Target, a bacterial cupin domain-containing protein or one domain of it: MADETIFDIAELAATLPATSETMLRDLRLVDREAASCRIFRTYRPVPLHFHVSCDEYLYVLQGRAMFQIGDAEPREVGPGMLIYFPKRTVHGMPALLEEPFVVLAIDTPRRPIDDVTFVDPADGDAKTFIATNALERIYG

Starting binder, a nanobody numbered sequentially along its chain: EVQLVESGGGLVQAGGSLRLFCAASGFTVSSYNMAWLRQAPGKRREWVALILSNGRTYYADSVKDRFTISRDNAKNTVSLQMNSLKPEDTAIYFCARFSAISGTLWGQGTQVTVSS

Predicted complex (target, then binder):
Amino acid sequence: MADETIFDIAELAATLPATSETMLRDLRLVDREAASCRIFRTYRPVPLHFHVSCDEYLYVLQGRAMFQIGDAEPREVGPGMLIYFPKRTVHGMPALLEEPFVVLAIDTPRRPIDDVTFVDPADGDAKTFIATNALERIYG
Amino acid sequence: EVQLVESGGGLVQAGGSLRLFCAASGFTVSSYNMAWLRQAPGKRREWVALILSNGRTYYADSVKDRFTISRDNAKNTVSLQMNSLKPEDTAIYFCARFSAISGTLWGQGTQVTVSS
Repeated sequence: MADETIFDIAELAATLPATSETMLRDLRLVDREAASCRIFRTYRPVPLHFHVSCDEYLYVLQGRAMFQIGDAEPREVGPGMLIYFPKRTVHGMPALLEEPFVVLAIDTPRRPIDDVTFVDPADGDAKTFIATNALERIYG
Repeated sequence: EVQLVESGGGLVQAGGSLRLFCAASGFTVSSYNMAWLRQAPGKRREWVALILSNGRTYYADSVKDRFTISRDNAKNTVSLQMNSLKPEDTAIYFCARFSAISGTLWGQGTQVTVSS
């Protein structure tokens, strides 16, 4: 866990690798009981899933994607847009329209590392969903 | 080698119809989310229609009820039926595949021109 209070989001986002075996990679900037604050990059479509522990605030920093809530029509999201949904809301990203797709995320309360449930369990699990990178660049 | 090749573009009068085809090689279209996007001169590429691997389809508001995306799994193609065409539909149309492994694959595009 980092103890910093001021973060250069652009610099930190640039440390996320160009490829990943997981659907997402993130950096946890703040990870306290009240909230987790993360930068994540999406590398591939994310099937419909939900989180049981936390509400989610997603602020798009770069790229464009189709974002879907439940059975609703997917909507295009891009830089400057904020997406909010409460815990247990089914959501997904069926298409990456412009890469890299990079998001500032706040989970309230904090998201446990393994908090993901796919609507179809064959679509993935916590191991295929996200990997967390270390904040080595700041002090390395 | 994986490829997408679009065809079927051309010049058409306003109110007319056109059908675009996207032939896929090196992968099975039904295993992926696929889309048609378009780019008009001086504009960003915008999504037009999306077909998910499970067969569900979605459309941008500007083309809803006029365009239909479909796939032919036997021919390994995705197509876009475009009806009631308008001059504002003039663009280069691109087929795309969204992959969990290798990112987005784009075709080269096919020109559609709708004259008034």

The site is mostly loops, including target Arg44 to Pro47, Glu73 and Pro74, and Pro94 to Glu99, with Met66 and Glu76 on strands. The binder meets it with all three CDRs and its framework. All structures and outcomes here are computed, not measured, and each effect comes from comparing predicted interfaces.

Binder Leu52, in CDR2, grazes target Gln68 and Pro94. Is L52N a gain or a loss for binding?

Prediction: Seemingly a large loss. The mutant cannot be placed reliably on the target. Despite its light contact, this position may need a nonpolar side chain.

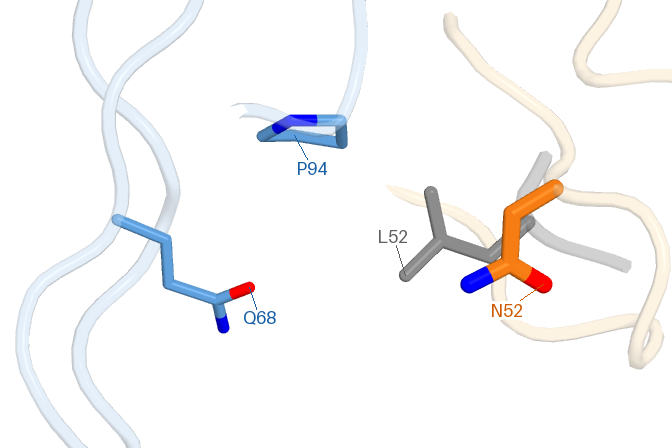
L52N beside target Gln68 and Pro94, with the old side chain gray, the new one orange and target residues blue. Each close-up shows one of several predicted models, with close polar atoms joined by dashes; a bond that most other predictions lack is treated as absent in the text.

Binder Ala100, in CDR3, hydrogen-bonds through its backbone to target Arg44. Would the binder bind better or worse after A100P?

Prediction: Better. The proline rests against target Pro47 in place of that bond. Its ring probably adds nonpolar contact while stiffening the loop. A100P is carried forward.

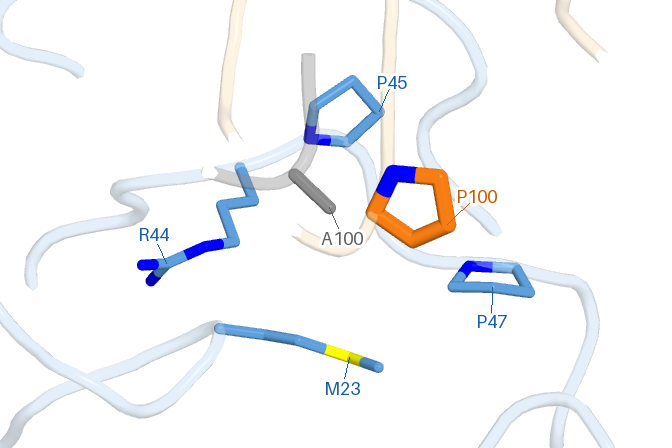
A100P with target Met23, Arg44, Pro45 and Pro47.

Binder Phe98, in CDR3, lies against target Pro45 and Ala95. With F98L, does the binder become less sticky?

Prediction: Yes, less sticky. Leucine keeps only Pro45. Contacts shift elsewhere, with binder Trp47 trading target Leu97 for Pro74 and binder Asn33 losing its hydrogen bond to the target's Pro94 backbone. Leucine likely fills this space less well than a flat ring.

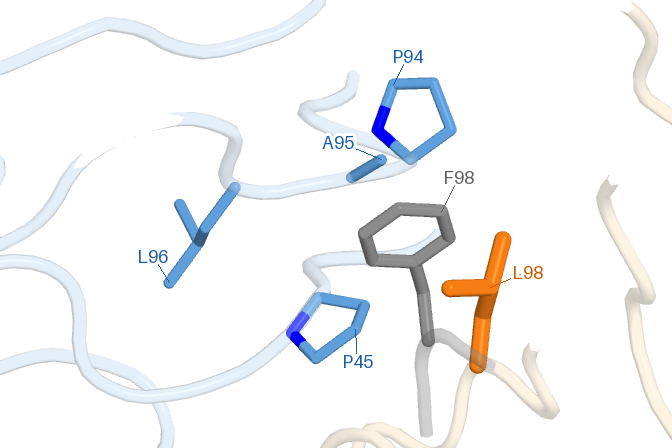
F98L with target Pro45, Pro94, Ala95 and Leu96.

Binder Ser99, in CDR3, only brushes target Arg44 and Pro45. Is S99L a gain or a loss?

Prediction: A large loss, it seems. No dependable arrangement of the complex emerges. There may be too little room here for a bigger side chain.

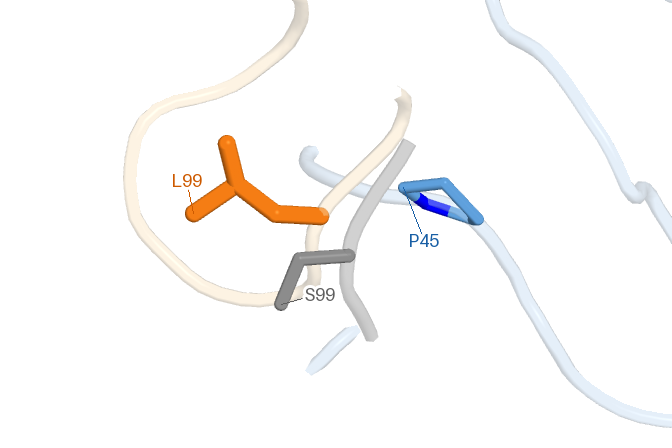
S99L beside target Pro45.

Binder Arg56, in CDR2, forms a salt bridge with target Asp71. Would binding be better or worse after R56Y?

Prediction: Neither, it should be similar. Tyrosine finds no lasting contact with the target, which suggests the bridge contributes little. Arg56 stays.

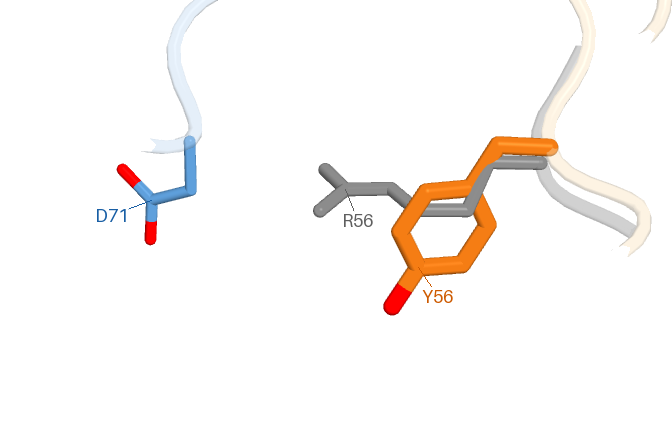
R56Y near target Asp71.

Binder Ile101, in CDR3, makes a backbone hydrogen bond to target Arg44. Does I101A make the binder less sticky?

Prediction: No, it becomes stickier. Alanine keeps the bond, and neighboring Pro100 now also meets target Pro45. Trimming the side chain may let the loop settle closer. The best design so far is now A100P+I101A.

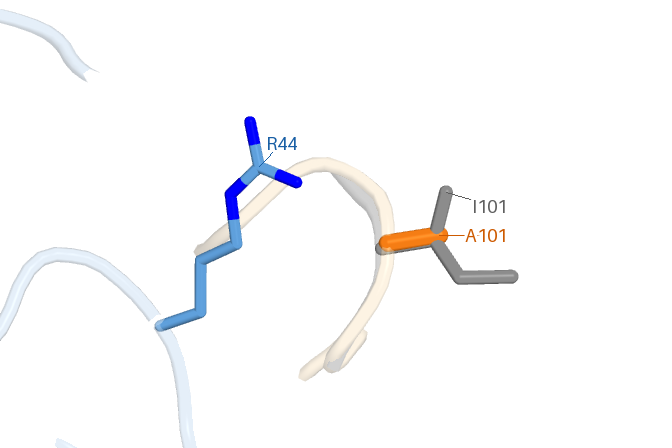
I101A with target Arg44.

Binder Ser99 sits at the fringe of target Arg44 and Pro45. Is S99R a gain or a loss?

Prediction: Seemingly a large loss. Arginine hardly engages either residue. Despite new CDR2 contacts, binder Pro100 leaves both target prolines, and binder Trp47 loses a hydrogen bond to target Glu76. Since leucine also fares badly, bulk is a likelier cause than charge alone.

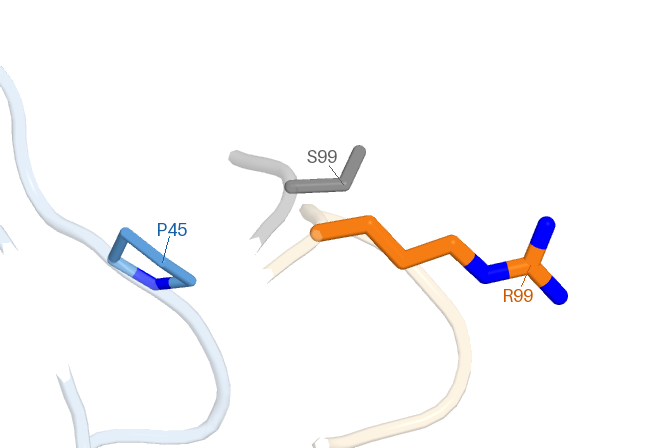
S99R beside target Pro45.

Binder Ser102, in CDR3, skims target Arg44. Would the binder do better or worse with S102Q?

Prediction: Neither, it should bind much as before. Glutamine is just as distant a neighbor, and a new contact between binder Leu50 and target Pro74 brings no clear benefit. Ser102 is retained.

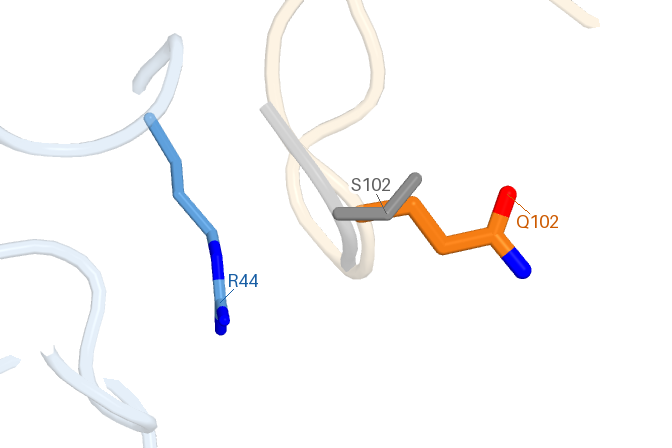
S102Q near target Arg44.

In the best design so far, binder Phe98 spans target Pro45, Ala95 and Leu96. On this background, does F98L reduce stickiness?

Prediction: Yes, greatly. Leucine fails to reach Leu96. CDR2 picks up contacts, but the hydrogen bonds from binder Asn33 and Trp47 disappear, as does Pro100's contact with target Pro45. The phenyl ring probably helps seat the surrounding interface.

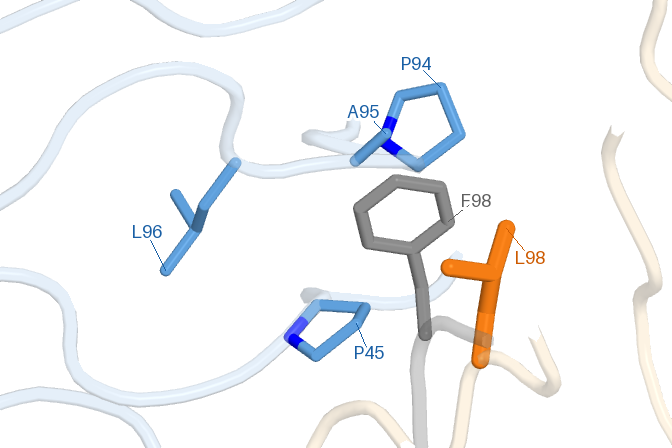
F98L on the A100P+I101A background, with target Pro45, Pro94, Ala95 and Leu96.

Binder Phe98 covers those same three target residues. Is F98Y a gain or a loss?

Prediction: Seemingly a wash. Tyrosine keeps all three contacts and hydrogen-bonds to the backbone of target Leu96. Elsewhere, binder Thr104 gains a bond to target Glu99 while Trp47 loses its bond to Glu76. The aromatic ring appears to be what counts, and Phe98 stays.

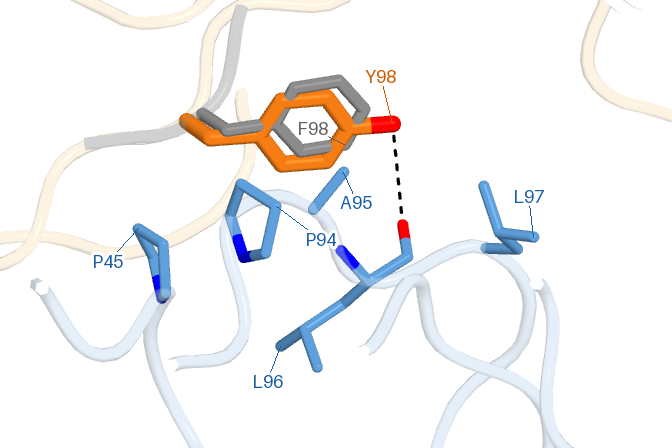
F98Y with target Pro45, Pro94, Ala95, Leu96 and Leu97.

Binder Leu52 makes only glancing contact with target Gln68 and Pro94. Would L52F bind better or worse?

Prediction: About the same. Phenylalanine leans on target Pro74 and Pro94, but binder Pro100 slips off target Pro45. Set beside the asparagine mutant, this suggests that nonpolar character matters more than size here. Leu52 is kept.

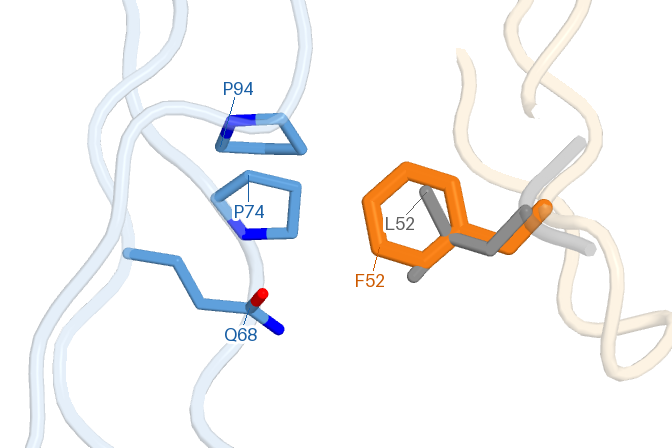
L52F with target Gln68, Pro74 and Pro94.

Binder Tyr58, in CDR2, rests against target Glu73 and Pro74. Does the binder become less sticky with Y58F?

Prediction: No, equally sticky. Phenylalanine preserves both contacts, so the ring seems to do the work without the hydroxyl. The substitution is not adopted.

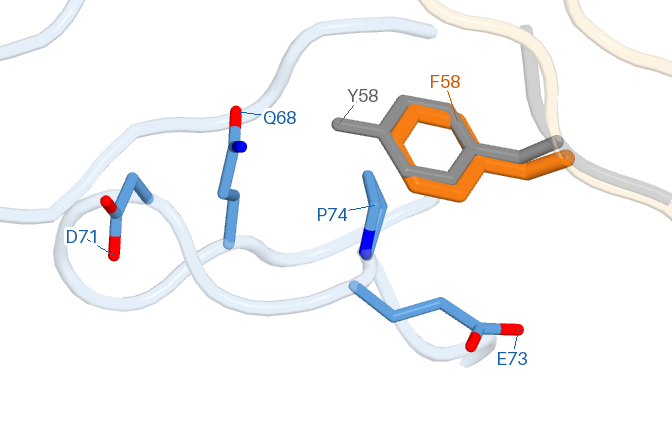
Y58F with target Gln68, Asp71, Glu73 and Pro74.

Binder Ser102 lies just within reach of target Arg44. Is S102D a gain or a loss?

Prediction: Apparently neither. Aspartate could in principle pair with the arginine, but no salt bridge forms. This position probably faces mostly solvent, and it stays serine.

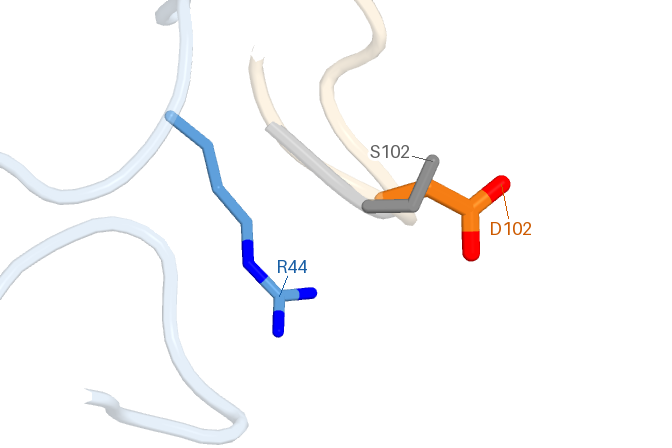
S102D near target Arg44.

Binder Ala101 holds target Arg44 by a backbone hydrogen bond. Would binding be better or worse after A101Y?

Prediction: Worse, apparently. The bond survives and binder Thr104 gains one to target Glu99, but Pro100 loses both target Pro45 and Pro47. With alanine ahead of both isoleucine and tyrosine, bulk here likely pushes the loop away.

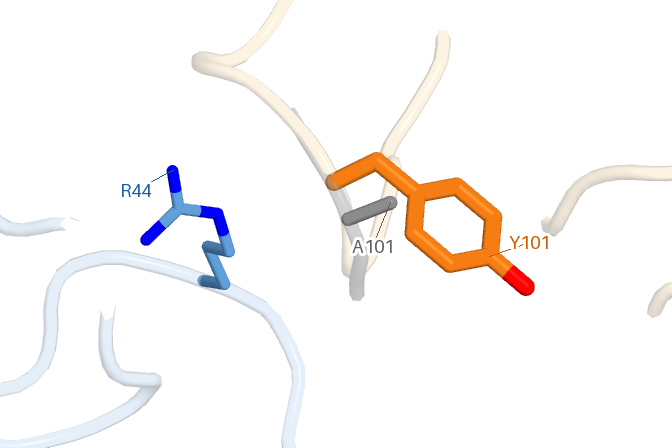
A101Y with target Arg44.

In the best design so far, binder Arg56 only grazes target Asp71. Does R56V make the binder less sticky?

Prediction: Yes, less sticky. Valine has no persistent target contact, and binder Trp47 loses its bond to target Glu76. That bond also vanishes in F98Y at no net cost, so the contacts do not explain the drop.

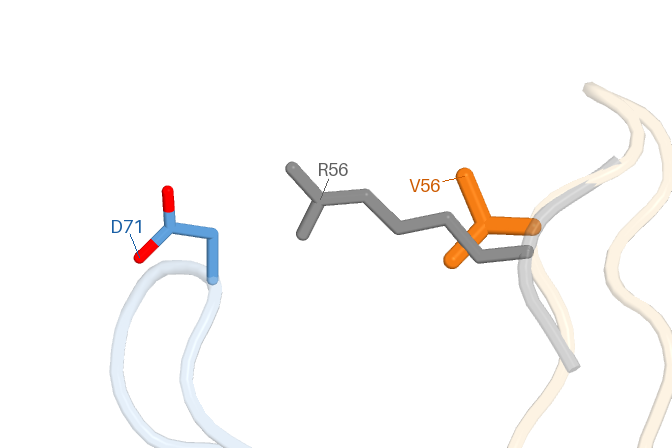
R56V near target Asp71.

Binder Arg56 has only that faint contact with target Asp71. Is R56P a gain or a loss?

Prediction: Seemingly a wash, so Arg56 remains. Proline, like tyrosine and valine, makes no regular contact with the target. The valine mutant's decline is therefore unlikely to come simply from losing the charge.

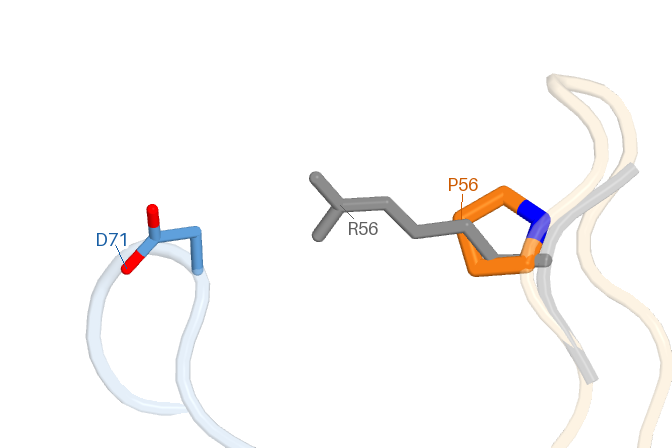
R56P near target Asp71.

The best design overall is A100P+I101A, with a confidently modelled interface and far better predicted binding than the start: EVQLVESGGGLVQAGGSLRLFCAASGFTVSSYNMAWLRQAPGKRREWVALILSNGRTYYADSVKDRFTISRDNAKNTVSLQMNSLKPEDTAIYFCARFSPASGTLWGQGTQVTVSS

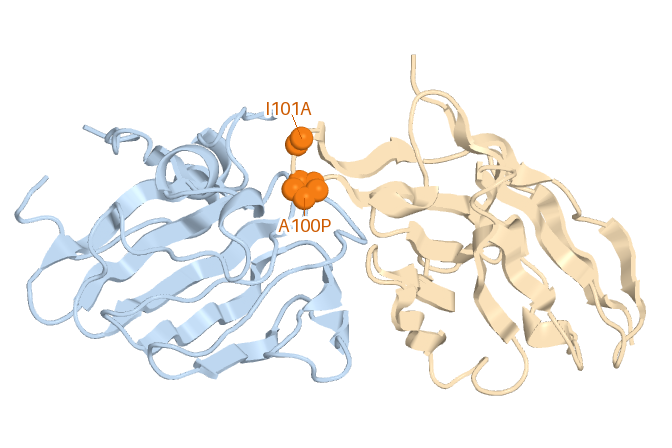
The final complex, with the target pale blue, the binder pale orange and the substituted side chains as orange spheres.

Against this target, the predictions favor a compact CDR3 fitted to proline-rich loops. Binder position 98 wants an aromatic ring, phenylalanine or tyrosine, across target Pro45, Ala95 and Leu96. Position 99 does best as the small serine, 100 as a proline against target Pro45 and Pro47, and 101 as an alanine whose backbone bonds to target Arg44. In CDR2, the predictions favor a nonpolar residue at 52 and accept either phenylalanine or tyrosine at 58, over target Glu73 and Pro74.

Other modelled supports are never substituted, so their importance is untested. Binder Trp47 lies against target Met66, Glu76 and Leu97, binder Asn33 bonds to the target's Pro94 backbone, and binder Lys64 pairs with target Glu73.

The predictions disfavor bulk at binder positions 99 and 101, leucine at 98, asparagine at 52 and valine at 56. Position 102 accepts both polar replacements tried, but offering a negative charge there to target Arg44 brings no predicted gain.